Residue changes in a minibinder for a SUF system NifU family protein

The target is a SUF system NifU family Fe-S cluster assembly protein from Actinomycetes.

Target sequence: MQLESMYQEIILDHYKNPHGRGLREPFDAESFQVNPTCGDEVTLRVKVSADGVVEDVSYEGQGCSISQASTSVLTDLVVGHKVEEATSTMAAFTELMQGRGQVEPDEDVLDDGIAFAGVAKYPARVKCALLGWMAFKDALARTSKSNEVGA

Starting minibinder sequence: DREERELMDLFELFAMMEYGTEEPVEYRSRKDEDGNYYFGFAVPVGGKTYAVYYGVDSPSNAKEKEFDSLEEAEKFADELAAEKLYEKFSQ

The two are predicted to dock like this:
């Protein structure tokens, strides 16, 4: 399997088998975000433990396949990690997506998120890929001022 | 239906990424009676040459055929949608 084909299969799998979809309670914060260009929407909930671990992320929305797949990857990357680590992961994914395809992906940090490196070449799709991540950033900020890393 | 549109949008993006283009010229898709999804995208590849990126269900089994005109590429994509090229997928 070619490297690009492997990335495409990762995205397709997350689209077909989304991780974390389905709004859940209890939660500590909720964010609603809209992509103003195409009207894609996401509602995302986060629960953070007393010791600063992202315990759960759940979401629902109406979005293109890229926004759905990317939000599924987000949940895999951040659930079970400390807020500080999750914030660093957000920064890394954002840098990848804003690099216009020229940022080398870091698999150790982003795991399945590296599959989106090619998407970064398409500005309209960058917004799709970041929608759920923006919602997570906003939801996380609402839970605590001191838990945000890389702000 | 919505899932079909979302899947075809994703395959369109994959075709664009494969050929380094911002938009495919034409696409066709169909679902057979067993639920298999056939897709085909005509994309410009330089000069007057067009490629049809086509397959079933997954980019990992996609194939390519080049044509010297958009009209020929579109005809090939139409034949995929009409099941007229079934034997080509079987090879």
């Amino acid at each position: 399997m070619q490297l690009e084909s492997m990335y495409q299969e990762i995205i397709l799998d997350h689209y077909k088998n989304p991780h974390g979809r389905g709004l859940r309670e209890p939660f500590d914060a909720e964010s609603f975000q809209v992509n103003p260009t195409c009207g894609d929407e996401v509602t995302l909930r986060v629960k953070v433990s007393a010791d600063g671990v992202v315990e759960d992320v759940s979401y629902e929305g109406q979005g293109c396949s890229i926004s759905q797949a990317s939000t599924s990857v987000l949940t895999d990357l951040v659930v079970g990690h400390k807020v500080e680590e999750a914030t660093s992961t957000m920064a890394a994914f954002t840098e990848l997506m804003q690099g216009r395809g020229q940022v080398e992906p870091d698999e150790d940090v982003l795991d399945d998120g590296i599959a989106f490196a090619g998407v970064a070449k398409y500005p309209a799709r960058v917004k799709c890929a970041l929608l759920g991540w923006m919602a997570f950033k906003d939801a996380l900020a609402r839970t605590s001022k001191s838990n945000e890393v890389g702000a | 239906d919505r899932e079909e549109r979302e899947l075809m949008d994703l395959f369109e993006l994959f075709a664009m990424m494969e050929y380094g283009t911002e938009e495919p010229v034409e696409y066709r898709s169909r679902k057979d009676e067993d639920g298999n999804y056939y897709f085909g995208f005509a994309v410009p590849v330089g000069g007057k040459t067009y490629a049809v990126y086509y397959g079933v269900d997954s980019p990992s089994n996609a194939k390519e055929k080049e044509f010297d005109s958009l009209e020929e590429a579109e005809k090939f994509a139409d034949e995929l949608a009409a099941e007229k090229l079934y034997e080509k997928f079987s090879q």

All structures and outcomes described here are computed predictions, and no affinity has been measured.

The first candidate makes the change Thr21Val in a binder loop, where the threonine only grazes target Tyr122. Under this variant, interaction with the target is predicted to be favoured, and it becomes the current lead. Valine keeps the same marginal contact, so the interface does not explain the gain.

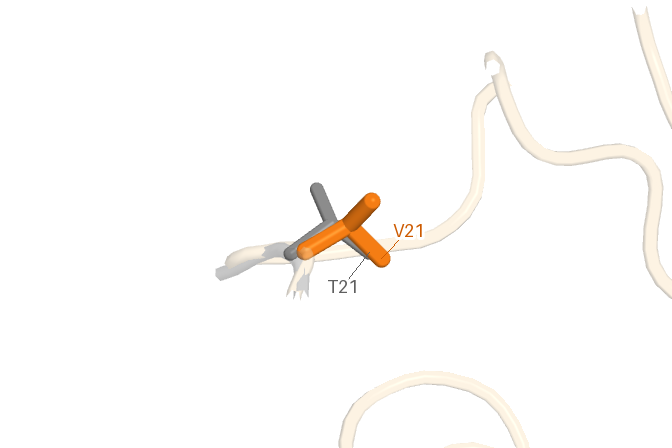
Thr21Val, with no target residue close enough to draw; close-ups show old side chains in gray, new ones in orange and target residues in blue. Each close-up shows one of several predicted models, with close polar atoms joined by dashes; the text follows the consensus of the predictions, so the two can differ.

Arg2Phe + Leu10Val + Ser60Ile alters the binder's first helix and a loop. Arg2 brushes target Gln62, Leu10 rests against target Leu12, Ser65 and Ile66, and Ser60 hydrogen-bonds to target Glu9. The predicted effect on affinity is strongly detrimental. The complex cannot be modelled reliably. Valine's shorter reach and the loss of the serine hydroxyl are both plausible causes.

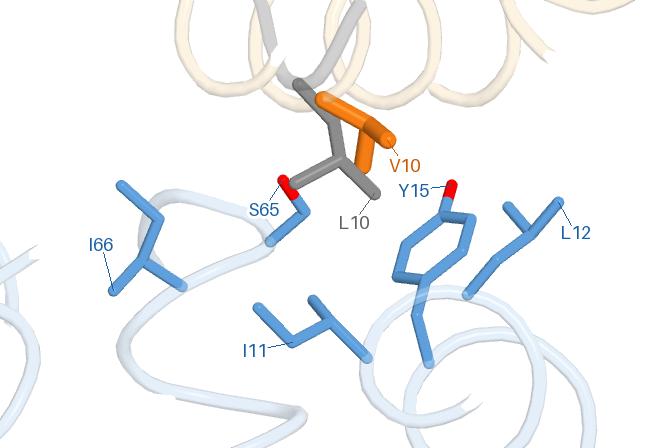
Leu10Val, with target Ile11, Leu12, Tyr15, Ser65 and Ile66.

Next is Glu6Arg + Leu10Val + Phe11Gln + Gly20Ala. Besides Leu10, it replaces Glu6, which lies against target Tyr15 and hydrogen-bonds to it and to target Gln68, and Phe11, which covers target Leu12. Gly20 just reaches target Tyr122. The resulting design is predicted to be a far looser binder than the current lead. Its placement is uncertain, perhaps because it both removes a hydrogen-bond acceptor and thins the nonpolar cover over target Leu12.

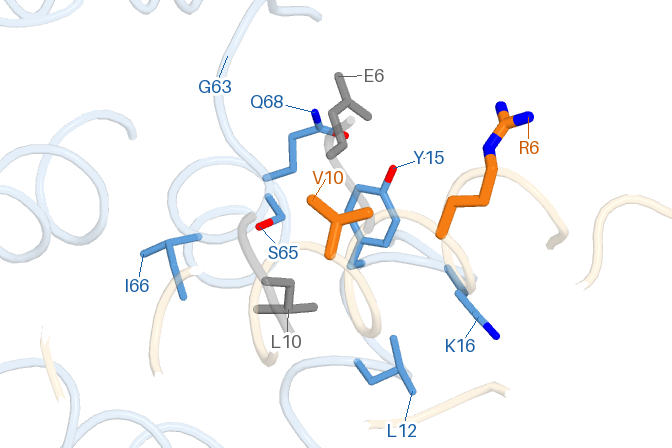
Leu10Val + Glu6Arg overlaid on the earlier pose, with target Leu12, Tyr15, Lys16, Ser65, Ile66 and Gln68.

Glu6Ala + Leu7Arg + Phe11Arg + Phe14Val falls entirely within the first helix. Glu6 and Leu7 both meet target Tyr15, Phe11 meets target Leu12, and Phe14 sits against target Gln8 and Ile11. This combination yields a binder expected to grip the target much less firmly. No dependable binding mode emerges. Arginines probably suit this largely nonpolar face poorly, although the two shortened side chains may also contribute.

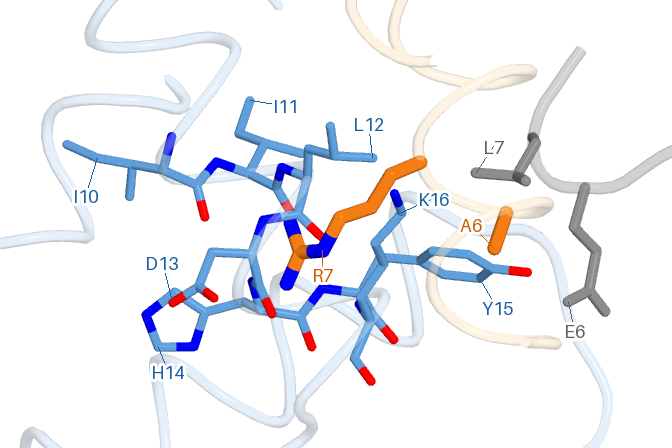
Glu6Ala + Leu7Arg overlaid on the earlier pose, with target residues Ile10 through Lys16.

In Leu13Lys + Phe14Tyr + Tyr53Glu, the original Leu13 nestles among target Ile66, Tyr122 and Arg125. Phe14 contacts target Gln8 and Ile11, and Tyr53, on a binder strand, skims target Gln8. Interaction with the target is predicted to be strongly disfavoured. The model leaves the new contacts unresolved. A lysine would bring positive charge into a nonpolar site beside target Arg125, a likely liability that this candidate does not isolate.

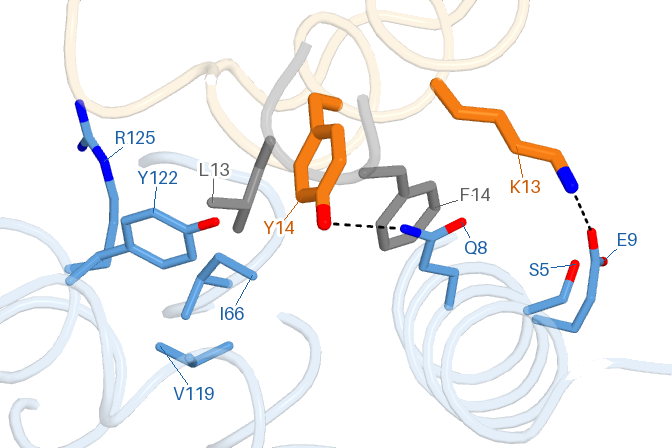
Phe14Tyr + Leu13Lys, with target Ser5, Gln8, Glu9, Ile66, Val119, Tyr122 and Arg125.

Glu3Leu + Leu10Tyr + Phe11Tyr replaces a glutamate at the edge of target Tyr15 and the two residues flanking target Leu12. The expected effect on affinity is highly detrimental. The binder has no well-defined position on the target. Tyrosine may be too bulky for the space Leu10 fills, and either new hydroxyl could be buried without a partner.

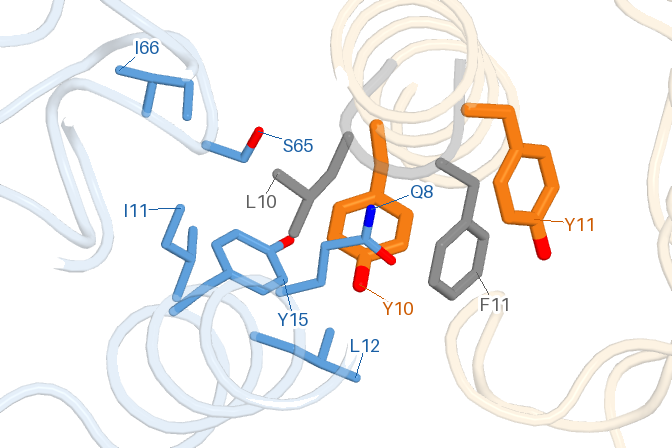
Leu10Tyr + Phe11Tyr overlaid on the earlier pose, with target Gln8, Ile11, Leu12, Tyr15, Ser65 and Ile66.

The following candidate is Leu7His + Leu10Asn + Asp57Glu. The leucines lie against target Tyr15 and the patch around target Leu12, respectively, while the loop residue Asp57 lightly touches target Leu12 and Lys16. It is modelled as a much looser binder than the current lead. No trustworthy complex is obtained, plausibly because polar side chains pay a cost for shedding water where leucines do not.

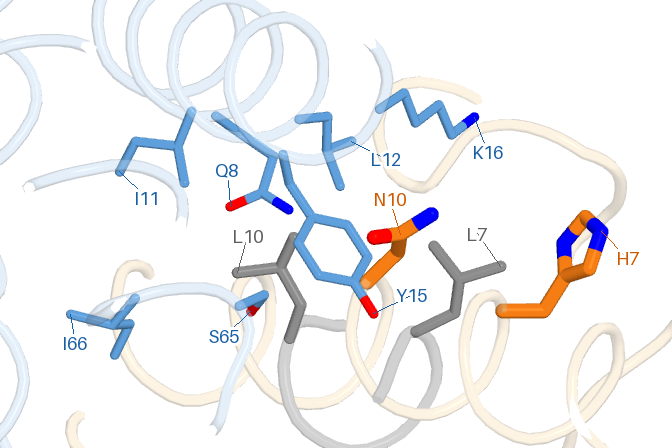
Leu10Asn + Leu7His, with target Gln8, Ile11, Leu12, Tyr15, Lys16, Ser65 and Ile66.

Glu6Gly, made alone, removes the side chain that hydrogen-bonds to target Tyr15 and Gln68. It yields a binder predicted to grip the target less firmly. Glycine retains only faint contact with target Tyr15 and Ser65. The lost bonds and packing probably account for the decline, together with glycine's tendency to loosen a helix.

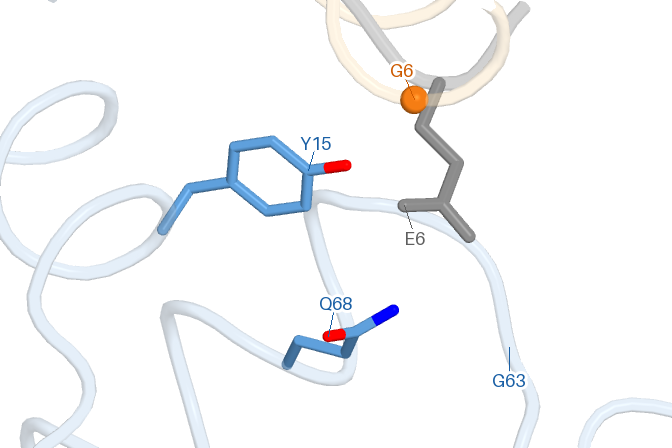
Glu6Gly, with target Tyr15, Gly63 and Gln68.

Val25Pro + Ser58Asn + Pro59Phe combines a strand position that has no lasting target contact with two loop positions. Ser58 hydrogen-bonds to target Glu9, and Pro59 leans on target Gln8 and Glu9. Under this variant, the computed interaction is heavily disfavoured. The docking is too uncertain to assign contacts. The loop may lose its fit, and proline, which lacks a backbone NH, could also disturb the strand.

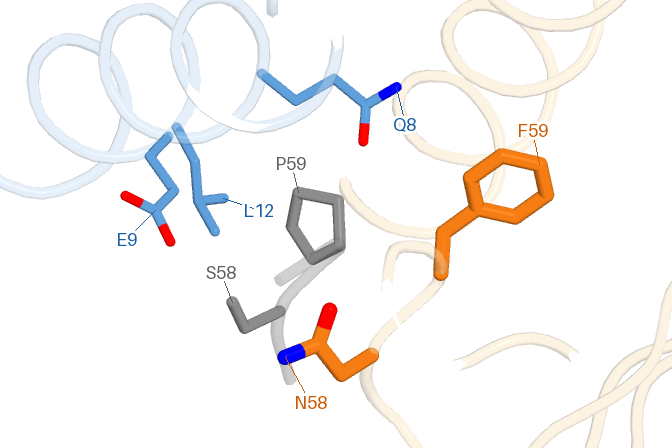
Pro59Phe + Ser58Asn, with target Gln8, Glu9 and Leu12.

In Met8Leu + Glu18Asn + Phe39Trp, neither Met8 nor the strand residue Phe39 has a steady target contact. Glu18, in the first helix, grazes target Met1, Glu4 and Gln8. The predicted effect on affinity is strongly beneficial, and this candidate becomes the current lead. Asn18 hydrogen-bonds to target Gln8, and new backbone hydrogen bonds link binder Glu6 to target Ser65 and binder Asp9 to target Arg125. A neutral amide may suit the neighbourhood of target Glu4 better than another negative charge. Leu8 and Trp39 stay off the interface but could firm up the fold, so the credit cannot be divided.

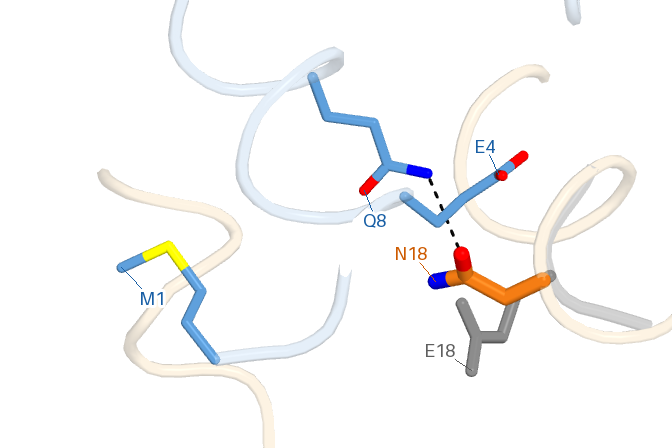
Glu18Asn, with target Met1, Glu4 and Gln8.

Glu26Tyr + Tyr37Phe + Gly40Ala + Glu64Asp changes strand residues of the binder, none in sustained contact with the target. The result is predicted to be a tighter binder and takes over as the current lead. The new residues also stay clear of the target, and the backbone hydrogen bonds just gained to target Ser65 and Arg125 disappear. Contacts therefore do not explain the improvement, which might reflect better support from the binder's sheet.

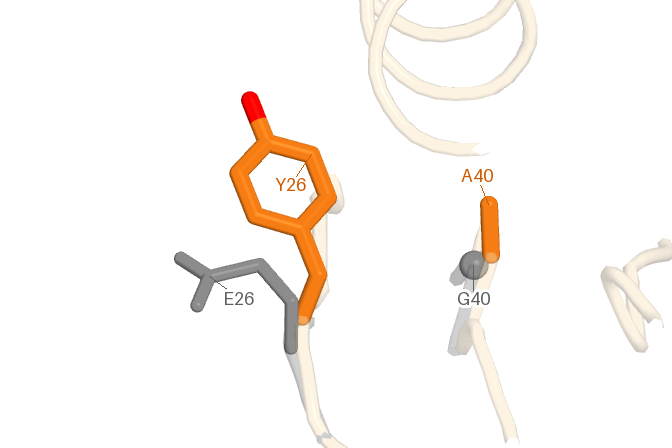
Glu26Tyr + Gly40Ala, with no target residue near enough to draw.

Pro59Lys replaces only the loop proline resting on target Gln8 and Glu9. It yields a binder expected to grip the target far less firmly. Yet Lys59 keeps that packing, hydrogen-bonds to target Ser5 and Gln8, and makes a backbone hydrogen bond with target Glu9. Binder Glu6 also regains its backbone bond to target Ser65. Added contacts are thus a poor guide here, and proline's value may lie in holding the loop in shape.

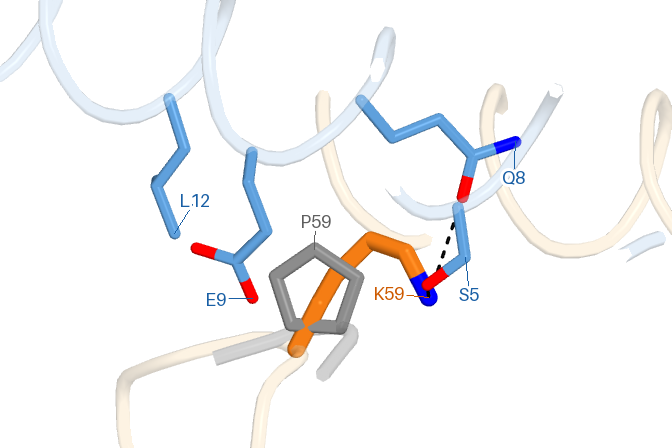
Pro59Lys, with target Ser5, Gln8, Glu9 and Leu12.

Asp9Trp + Phe14Leu + Pro59Tyr replaces an aspartate that forms a salt bridge with target Arg125, along with two residues that contact target Gln8. Interaction with the target is predicted to be sharply disfavoured. No reliable arrangement of the partners is found. Loss of the charge pair, a smaller side chain against target Ile11 and a more flexible loop could each play a part.

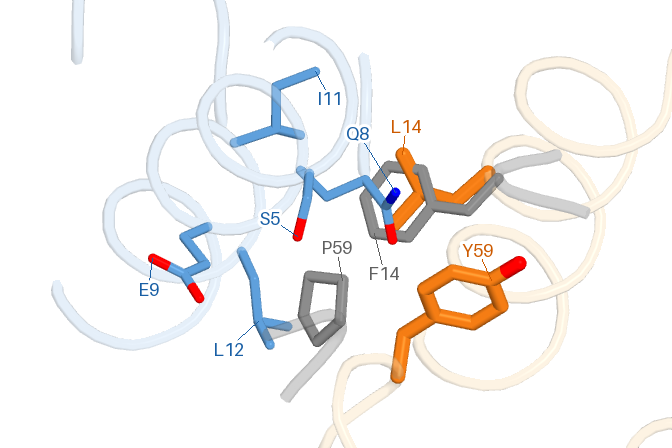
Pro59Tyr + Phe14Leu, with target Ser5, Gln8, Glu9, Ile11 and Leu12.

Ser58Asn now appears alone, replacing the serine that hydrogen-bonds to target Glu9. Its computed effect on affinity is strongly detrimental. Asn58 loses that bond and only brushes target Glu9 and Leu12. The longer amide apparently cannot reproduce the geometry of the short hydroxyl, and this change may also have contributed to the earlier result with Val25Pro + Ser58Asn + Pro59Phe.

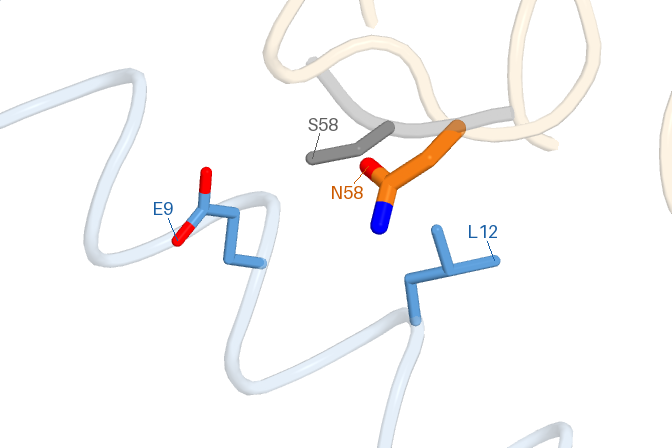
Ser58Asn, with target Glu9 and Leu12.

Asp9Asn + Leu10Asn + Phe11Met + Ser58Phe involves the salt bridge to target Arg125, the packing around target Leu12 and the hydrogen bond to target Glu9. The design is predicted to bind far more loosely than the current lead. Its contacts cannot be established. Neutralising the aspartate, making position 10 polar and removing the loop hydroxyl probably weaken separate parts of the interface at once.

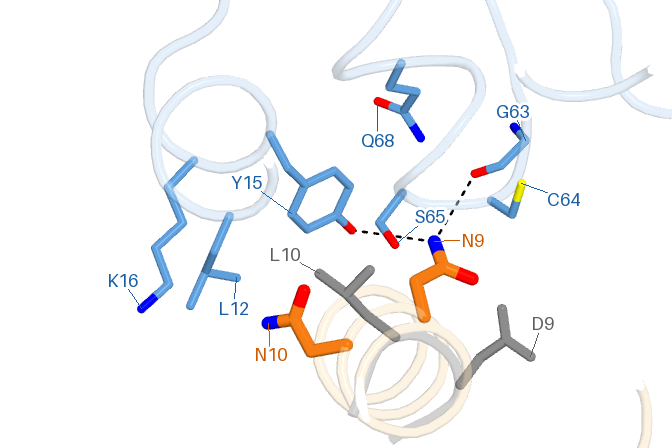
Leu10Asn + Asp9Asn, with target Leu12, Tyr15, Lys16, Gly63, Cys64, Ser65 and Gln68.

Ser58Asn + Pro59Phe + Glu79Lys again alters the loop pair facing target Gln8 and Glu9, plus a residue of the binder's second helix with no steady target contact. This yields a binder modelled to hold the target much less firmly. Asn58 hydrogen-bonds to target Lys16, Phe59 lies against target Gln8, and neither keeps its hold on target Glu9. The new bond seems not to compensate, consistent with the result for Ser58Asn alone.

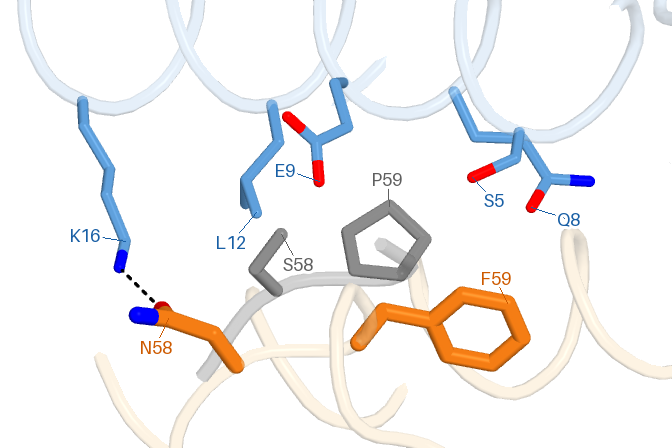
Pro59Phe + Ser58Asn, with target Ser5, Gln8, Glu9, Leu12 and Lys16.

Glu6Asp + Leu7His + Asp9Glu changes the lengths of the acidic residues that engage target Tyr15, Gln68 and Arg125, and replaces the leucine on target Tyr15. Under this variant, the predicted interaction is strongly disfavoured. Asp6 keeps target Tyr15 but loses Gln68, and His7 only skims target Tyr15 and Lys16, while binder Leu10 gains contact with Tyr15. Binder Glu9 bonds to target Ser65, including its backbone, and forms no salt bridge. Reach appears to matter as well as charge, though the histidine may share responsibility.

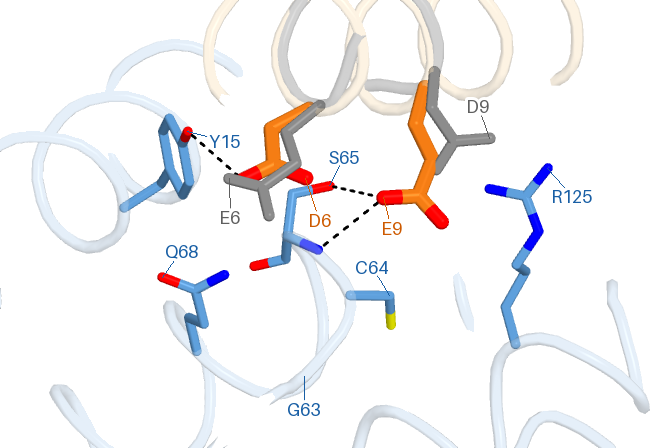
Glu6Asp + Asp9Glu, with target Tyr15, Gly63, Cys64, Ser65, Gln68 and Arg125.

The best design overall carries Thr21Val, Met8Leu + Glu18Asn + Phe39Trp, and Glu26Tyr + Tyr37Phe + Gly40Ala + Glu64Asp. Its interface is modelled with confidence, and its predicted binding is far better than that of the starting design.

Final sequence: DREERELLDLFELFAMMNYGVEEPVYYRSRKDEDGNFYWAFAVPVGGKTYAVYYGVDSPSNAKDKEFDSLEEAEKFADELAAEKLYEKFSQ

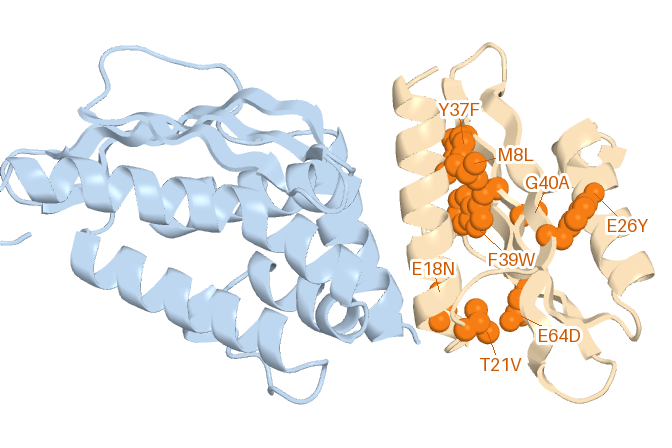
The final complex, with the target in pale blue, the binder in pale orange and side chains that differ from the start as orange spheres.

The predictions favour a nonpolar face on the binder's first helix: Leu7 on target Tyr15, Leu10 and Phe11 around target Leu12, Leu13 against target Ile66 and Tyr122, and Phe14 on target Gln8 and Ile11. Binder Met16 and Met17, never varied, extend this face over target Tyr122. Candidates that resize the leucines and phenylalanines or make them more polar all fare much worse, though always with several changes together.

Around that face, the models favour polar groups of the appropriate length: Glu6 for target Tyr15 and Gln68, Asp9 for target Arg125 and, less certainly, Asn18 for target Gln8. In the loop they favour a small hydroxyl at position 58 for target Glu9 and a rigid proline at 59. Binder Ser60 also bonds to target Glu9 at the start, but is not among the final design's main contacts. The clearest changes to avoid, each tested alone, are Ser58Asn, Pro59Lys and, with a smaller penalty, Glu6Gly. The predicted gains come from leaving these contacts intact while changing the rim of the interface and the scaffold behind it.